The target is the replication initiation protein RepC from Erythrobacter donghaensis.

Target sequence: MTRKEAHLLFTSGREFIPATDDHQDWIIAACDIGKKLNINPRLMAKGFETLGIEQMLWGLHIVQWRVTEGMIDKNAGAYFNGMLRKAQTNELDLDRTIWGIRTEMGLRN

Starting antibody Fv, numbered sequentially along each chain: VH: QVQLVQSGAEVKKPGASVKLSCKASGYTFTDNDMNWVRQAPGQGLEWIGRIDFDAGDTSYAQKFQGRATLTADESTSTAYMELSSLRSEDTAVYFCARDKFKKDSGFFDYWGQGTLVTVSS VL: DIQMTQSPSSLSASVGDRVTITCRASQSIRILLNWYQQKPGKAPKLLIYAVSILKSGVPSRFSGSGSGTDFTLTISSLQPEDFATYYCQQTSLYPVTFGQGTKVEIK

A model of the two together, with the target as the first chain:
């Protein structure tokens, strides 16, 4: 997932797409999403430890997008924690999740 | 479990060099940059530099440029810091510290126990 | 270089007290600020990174806030194990720099 692709996909979260590929900008963007979604700081720490910077950012963008589109029937923290549990058991596939979102939005070739 | 184990205390004369070691375990050594930080007696913390193991890239605080040399041995998972032209103001505890986010982030999640270097005539 | 200034340099407090430590950067570091705890004869221990994110295993009585140049570490109810020296640290710009430390002592 590139920043350009994220800009096309996460239309409701464009303010959280980092300006550069510098890891510090990515950490800031992830923290900004976490603040908007009221994700517990301890859960944010678990997220960074489990996913690393890149998957953390894109995972949070997915949560932010799903909340904004009214697709989540739980709070954002609970959804994000479920995502982390899948990652800890090697069952998380963000590329497949992103592909599913692109299909829902009609962003196919 | 992540551990950073440092070499033992050193006593040096002014003008000498010292080479300190930091052996890592509990993670893949080359995944994370290693940083070096010192603390003079009763003083705060001072960053010396960092090493990226992929390309052997190093960065140093300007104060240490030309005197500090950071190296590593991937086969033993050991980072090294050499400081040359020692002076009495180099007397400090020297720590190695792991970068939490792999590269170039400056978030130090695990630290070695520290090595005291004493420089006296 | 970015200078980090902590306040106070030391304080005395009792178990159960609310403790507040401040850190000021000489220029904006956005949210690229960490807090460390150090006990005598030991290495620093990361408590909080990116202003407010608690490292795994750190008690919830620790919290951080701020952005830009002004930052705060708060201990909501001081415990016996919290008597230590606390350092803020910026990572916005090389060289990485630390505050001078705040020593929290038993009253």

All structures and changes in binding described here come from computation, not from experiment.

Problem: With the starting antibody as the baseline, what does light I29V do in CDR-L1?

Solution: The candidate scores below the baseline and cannot be placed reliably on the target. Light I29 has no stable target contact, so the contacts do not explain this; it may help shape its loop.

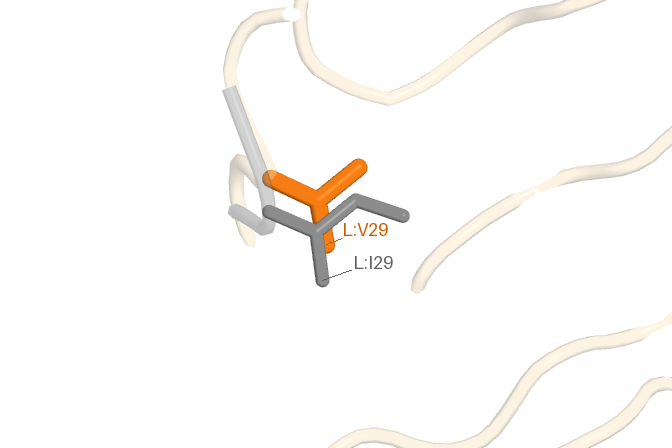
Light I29V has no target residue near enough to draw; in close-ups, old side chains are gray, new ones orange and target residues blue. In every panel, a dashed line is a polar contact in that particular model; some don't hold up in repeat predictions, and the text doesn't count them.

Problem: How does heavy F101L fare in CDR-H3?

Solution: The predicted effect is strongly negative. Heavy F101 rests against target I27, F48 and I53, while the leucine version finds no dependable binding position. In this setting, the smaller side chain may cover too little of that hydrophobic patch.

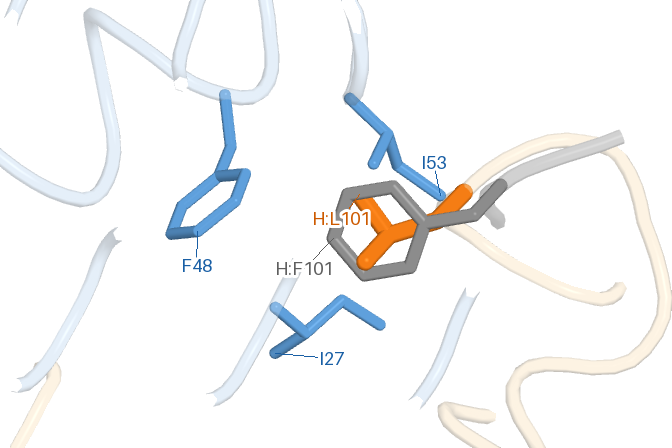
Heavy F101L is shown with target I27, F48 and I53.

Problem: What follows from light A50Y in CDR-L2?

Solution: By the model, the candidate is far less likely to bind. The alanine just grazes target C31, and with tyrosine the docking becomes uncertain. There is probably too little room for a ring.

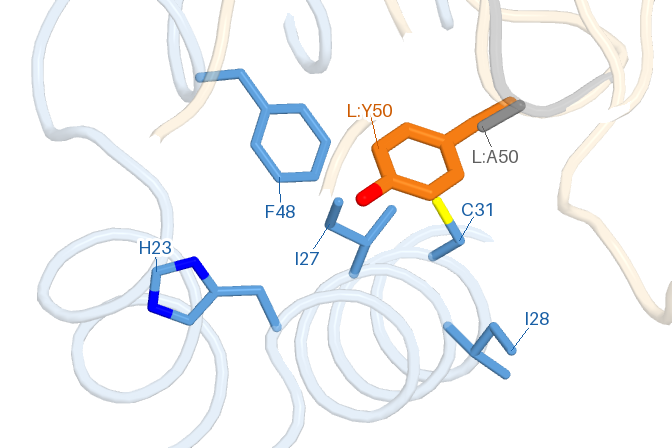
Light A50Y, overlaid on the baseline pose, is shown with target H23, I27, I28, C31 and F48.

Problem: What is the effect of light R30I in CDR-L1?

Solution: The edit is computed to be unfavorable. Light R30 forms a salt bridge with target D25 and leans on I28. Isoleucine cannot pair with an acid, which may be why no convincing complex emerges.

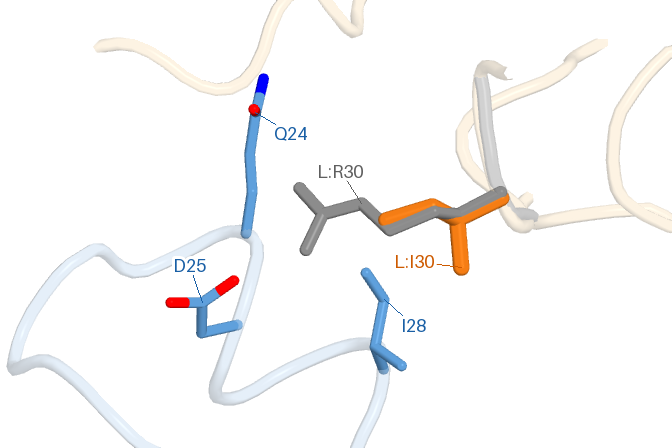
Light R30I, overlaid on the baseline pose, is shown with target Q24, D25 and I28.

Problem: How does heavy S105R fare together with light Y49V, I53L and K55R?

Solution: This candidate comes out far ahead in the prediction and becomes the baseline, with all four edits kept. Heavy S105 only brushed target Q24; the arginine lies against it and forms a salt bridge with D22. Light R55 bridges to target E49 and makes a backbone hydrogen bond with R42, where lysine had no lasting contact. Light L53 retains the packing on target M44, A45 and F48 and adds P41, while framework residue light V49 gives up the tyrosine's contacts with A45 and F48.

Elsewhere, heavy F101 trades target I27 for G52, heavy K100 packs against target E49, and heavy D104 replaces light T91 in hydrogen bonding to target Q24. The new charge pairs plausibly help, but this comparison cannot divide the credit.

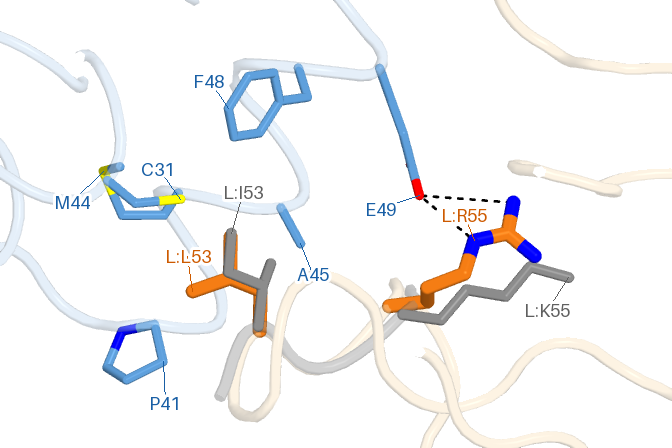
Light I53L and K55R are shown with target C31, P41, M44, A45, F48 and E49.

Problem: What does light I31V do in CDR-L1?

Solution: It scores below the baseline. Light I31 nestles against target I28 and C31, whereas valine only skims I28. Light L32 picks up target I27, but that apparently does not offset the shorter reach.

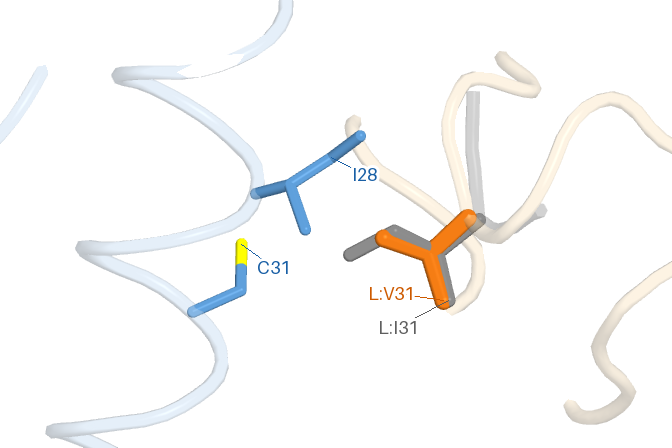
Light I31V is shown with target I28 and C31.

Problem: What happens with heavy K100Y and R105N plus light R30L and L53W?

Solution: The combination is computed to be highly unfavorable, and its placement is unreliable. It removes the lysine lying against target E49 and the arginines paired with target D22 and D25. It also puts a bulky ring where leucine fitted against target P41, M44, A45 and F48. Any of these could contribute.

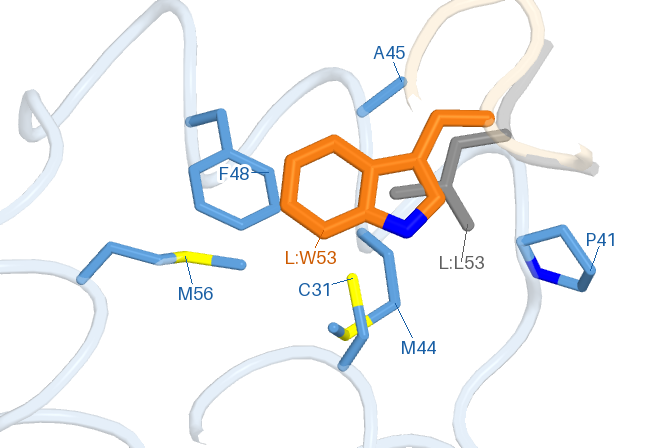
Light L53W, overlaid on the baseline pose, is shown with target C31, P41, M44, A45, F48 and M56.

Problem: How does heavy R105K compare in CDR-H3?

Solution: The prediction is essentially level, and the baseline keeps arginine. Lysine preserves both the salt bridge to target D22 and the packing on Q24, although heavy D104 slips off target I53. Either long, positive side chain seems to serve.

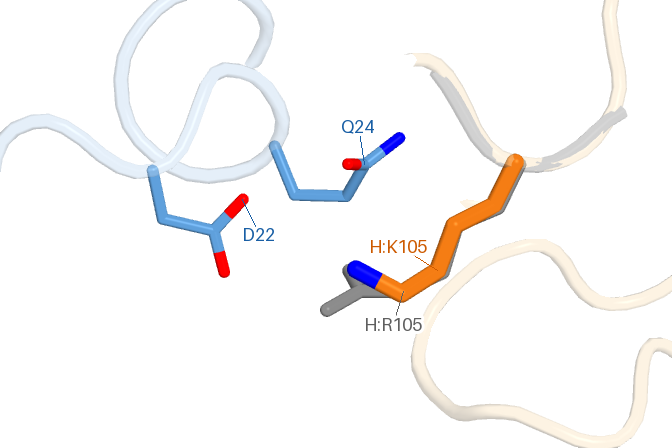
Heavy R105K is shown with target D22 and Q24.

Problem: What comes of heavy K103S in the same loop?

Solution: The candidate comes out behind in the prediction. Lysine and serine both make only glancing contact with target H23, so the contacts offer no explanation.

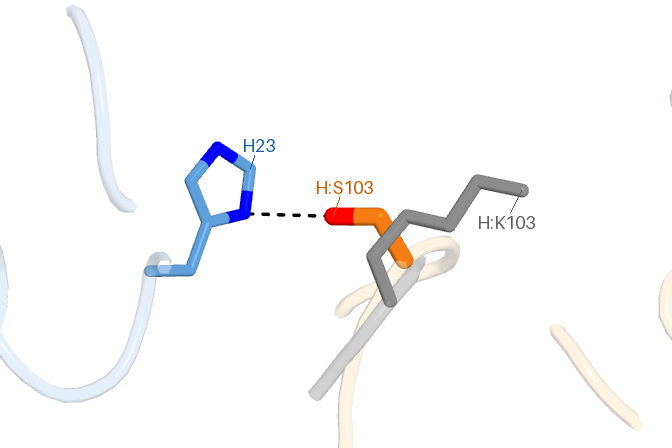
Heavy K103S is shown with target H23.

Problem: What if heavy R105S restores the starting residue?

Solution: The predicted effect is large and negative. Serine loses the salt bridge to target D22 and merely brushes Q24 and I53. Heavy D104 also lets go of target Q24 and I53, while light T91 regains its backbone hydrogen bond to Q24. This isolates one of the four edits carried forward and shows that the baseline depends on it, probably for both reach and charge.

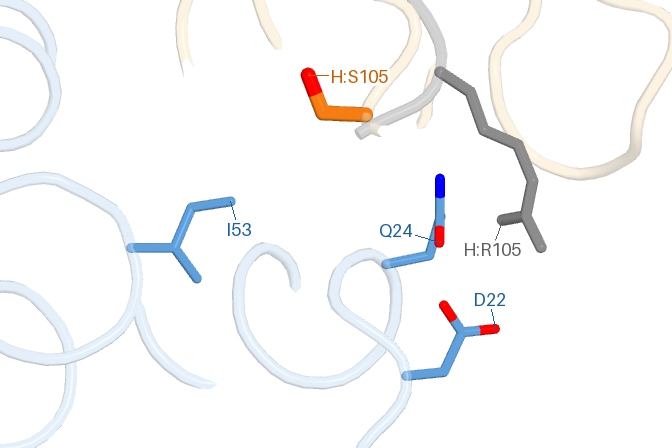
Heavy R105S is shown with target D22, Q24 and I53.

Problem: How do heavy F101R, K103N and D104I fare with light T91S?

Solution: The model rates this candidate less likely to bind. Heavy R101 keeps target G52 but leaves F48 and I53. Heavy I104 packs on target I27 and I53 without the aspartate's hydrogen bond to Q24, and heavy R105 loses its bridge to target D22. Heavy N103 and light S91 stay as marginal as their predecessors. A charge at the hydrophobic patch is a plausible cost, though no edit is isolated.

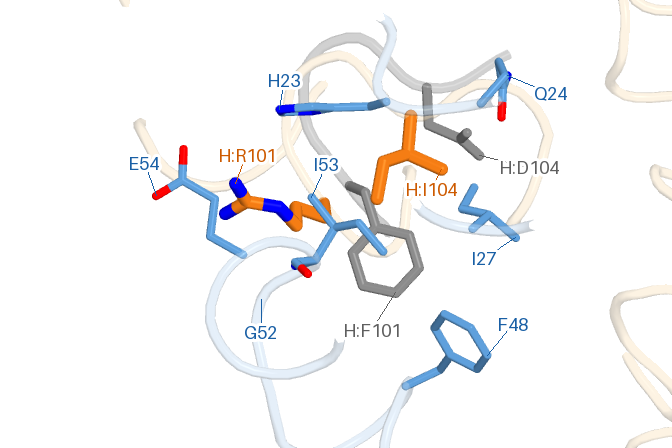
Heavy F101R and D104I are shown with target H23, Q24, I27, F48, G52, I53 and E54.

Problem: What does heavy D104G do in CDR-H3?

Solution: The edit is computed to be favorable and joins the baseline. The aspartate hydrogen bonded to target Q24 and pressed against I53; glycine scarcely meets either. Light T91 now hydrogen bonds to target Q24, through both backbone and side-chain contacts. Glycine may let the loop settle while leaving Q24 available to the light chain.

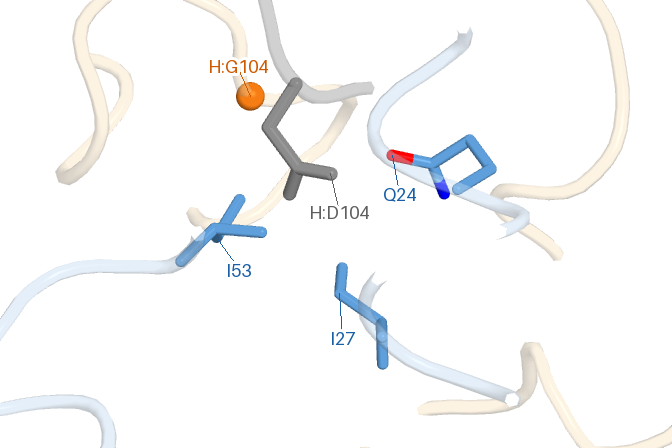
Heavy D104G is shown with target Q24, I27 and I53.

Problem: How does heavy F101L fare on the current baseline?

Solution: It scores above the baseline and is carried forward. Leucine holds target F48 and I53 but drops G52. Heavy F107 shifts from target I27 to E49, and light T91 retains only its backbone hydrogen bond to target Q24.

The same edit scored far below the starting antibody, so its effect depends on context. There the ring also covered target I27, a role it has since lost. That may make leucine sufficient, though the contacts do not show why it is preferred.

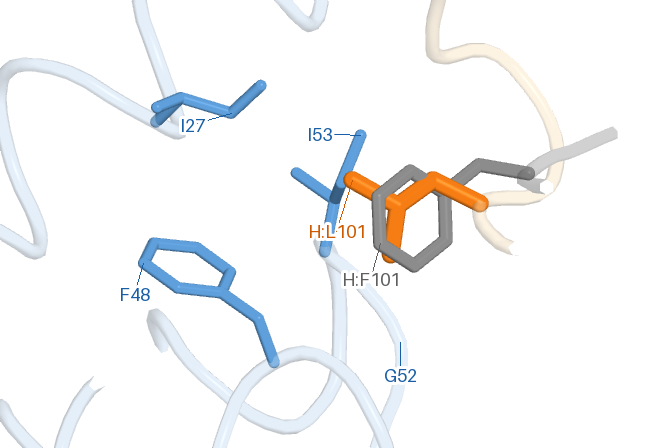
Heavy F101L is shown with target I27, F48, G52 and I53.

Problem: What is the effect of light L53D in CDR-L2?

Solution: The candidate falls far behind in the prediction, with no trustworthy binding position. Leucine sits against target P41, M44, A45 and F48. Aspartate would put a charge on this nonpolar surface, probably shedding water with no partner to compensate.

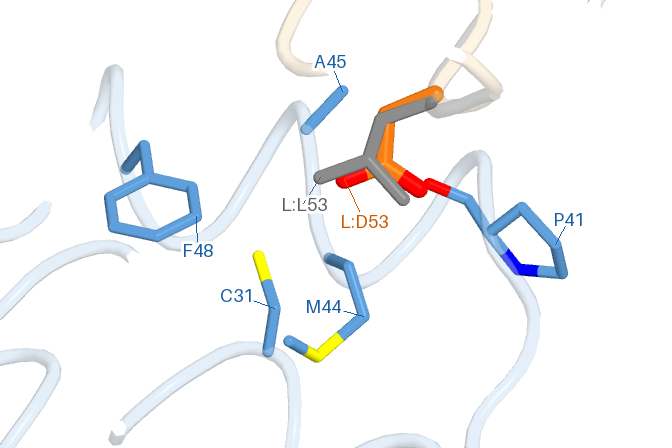
Light L53D, overlaid on the baseline pose, is shown with target C31, P41, M44, A45 and F48.

Problem: What results from heavy L101F and R105S with light R55K and T91V?

Solution: The candidate scores far below the baseline. Heavy S105 loses the packing on target Q24, and light K55 only grazes target R42 and E49, where arginine made a backbone hydrogen bond and a salt bridge. Heavy F101 and light V91 keep their predecessors' contacts. Heavy K103 and G104 gain backbone hydrogen bonds to target H23 and Q24, respectively, heavy F107 returns from target E49 to I27, and light L32 leaves I27. Losing the arginines is a likely cause, but the edits are not separated here.

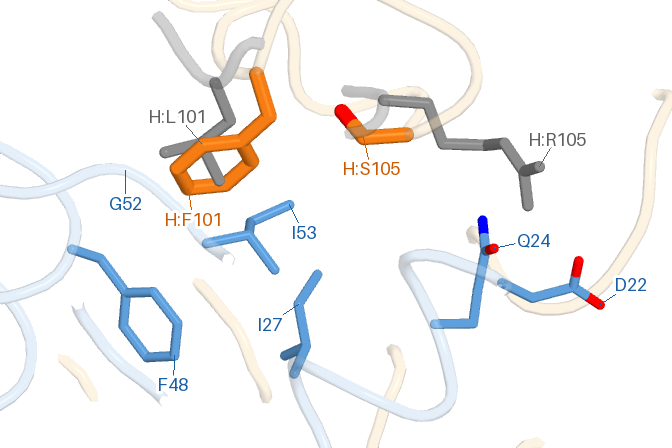
Heavy L101F and R105S are shown with target D22, Q24, I27, F48, G52 and I53.

The best design overall carries heavy F101L, D104G and S105R with light Y49V, I53L and K55R. It comes out far ahead of the start in the prediction, with a confidently modelled interface.

Final sequence: VH: QVQLVQSGAEVKKPGASVKLSCKASGYTFTDNDMNWVRQAPGQGLEWIGRIDFDAGDTSYAQKFQGRATLTADESTSTAYMELSSLRSEDTAVYFCARDKLKKGRGFFDYWGQGTLVTVSS VL: DIQMTQSPSSLSASVGDRVTITCRASQSIRILLNWYQQKPGKAPKLLIVAVSLLRSGVPSRFSGSGSGTDFTLTISSLQPEDFATYYCQQTSLYPVTFGQGTKVEIK

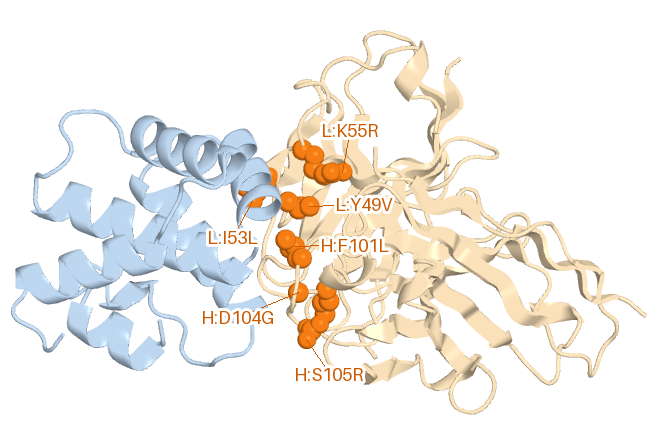
The final complex shows the target in pale blue, the binder in pale orange and side chains that differ from the start as orange spheres.

Against this target, the predictions favor aliphatic side chains on the nonpolar surfaces: leucine at light 53 against target P41, M44, A45 and F48, isoleucine at light 31 against target I28 and C31, and leucine at light 32 against target Q24, I27 and I28. Heavy 101 needs a hydrophobic residue for target F48 and I53, with leucine preferred only in the remodelled interface.

They also favor long, positive side chains at the polar sites. Light R30 pairs with target D25, and light R55, never tested alone, pairs with target E49. Arginine or lysine suits heavy 105, although the final model retains its packing on target Q24 without the D22 salt bridge. Glycine is favored at heavy 104, with light T91 hydrogen bonding to target Q24.

The predictions argue against a large ring at light 50, an acid at light 53, a hydrophobic replacement for light R30, and shortening light I31 or heavy R105. Light I29 and heavy K103 are also best kept, even though their contacts do not reveal why.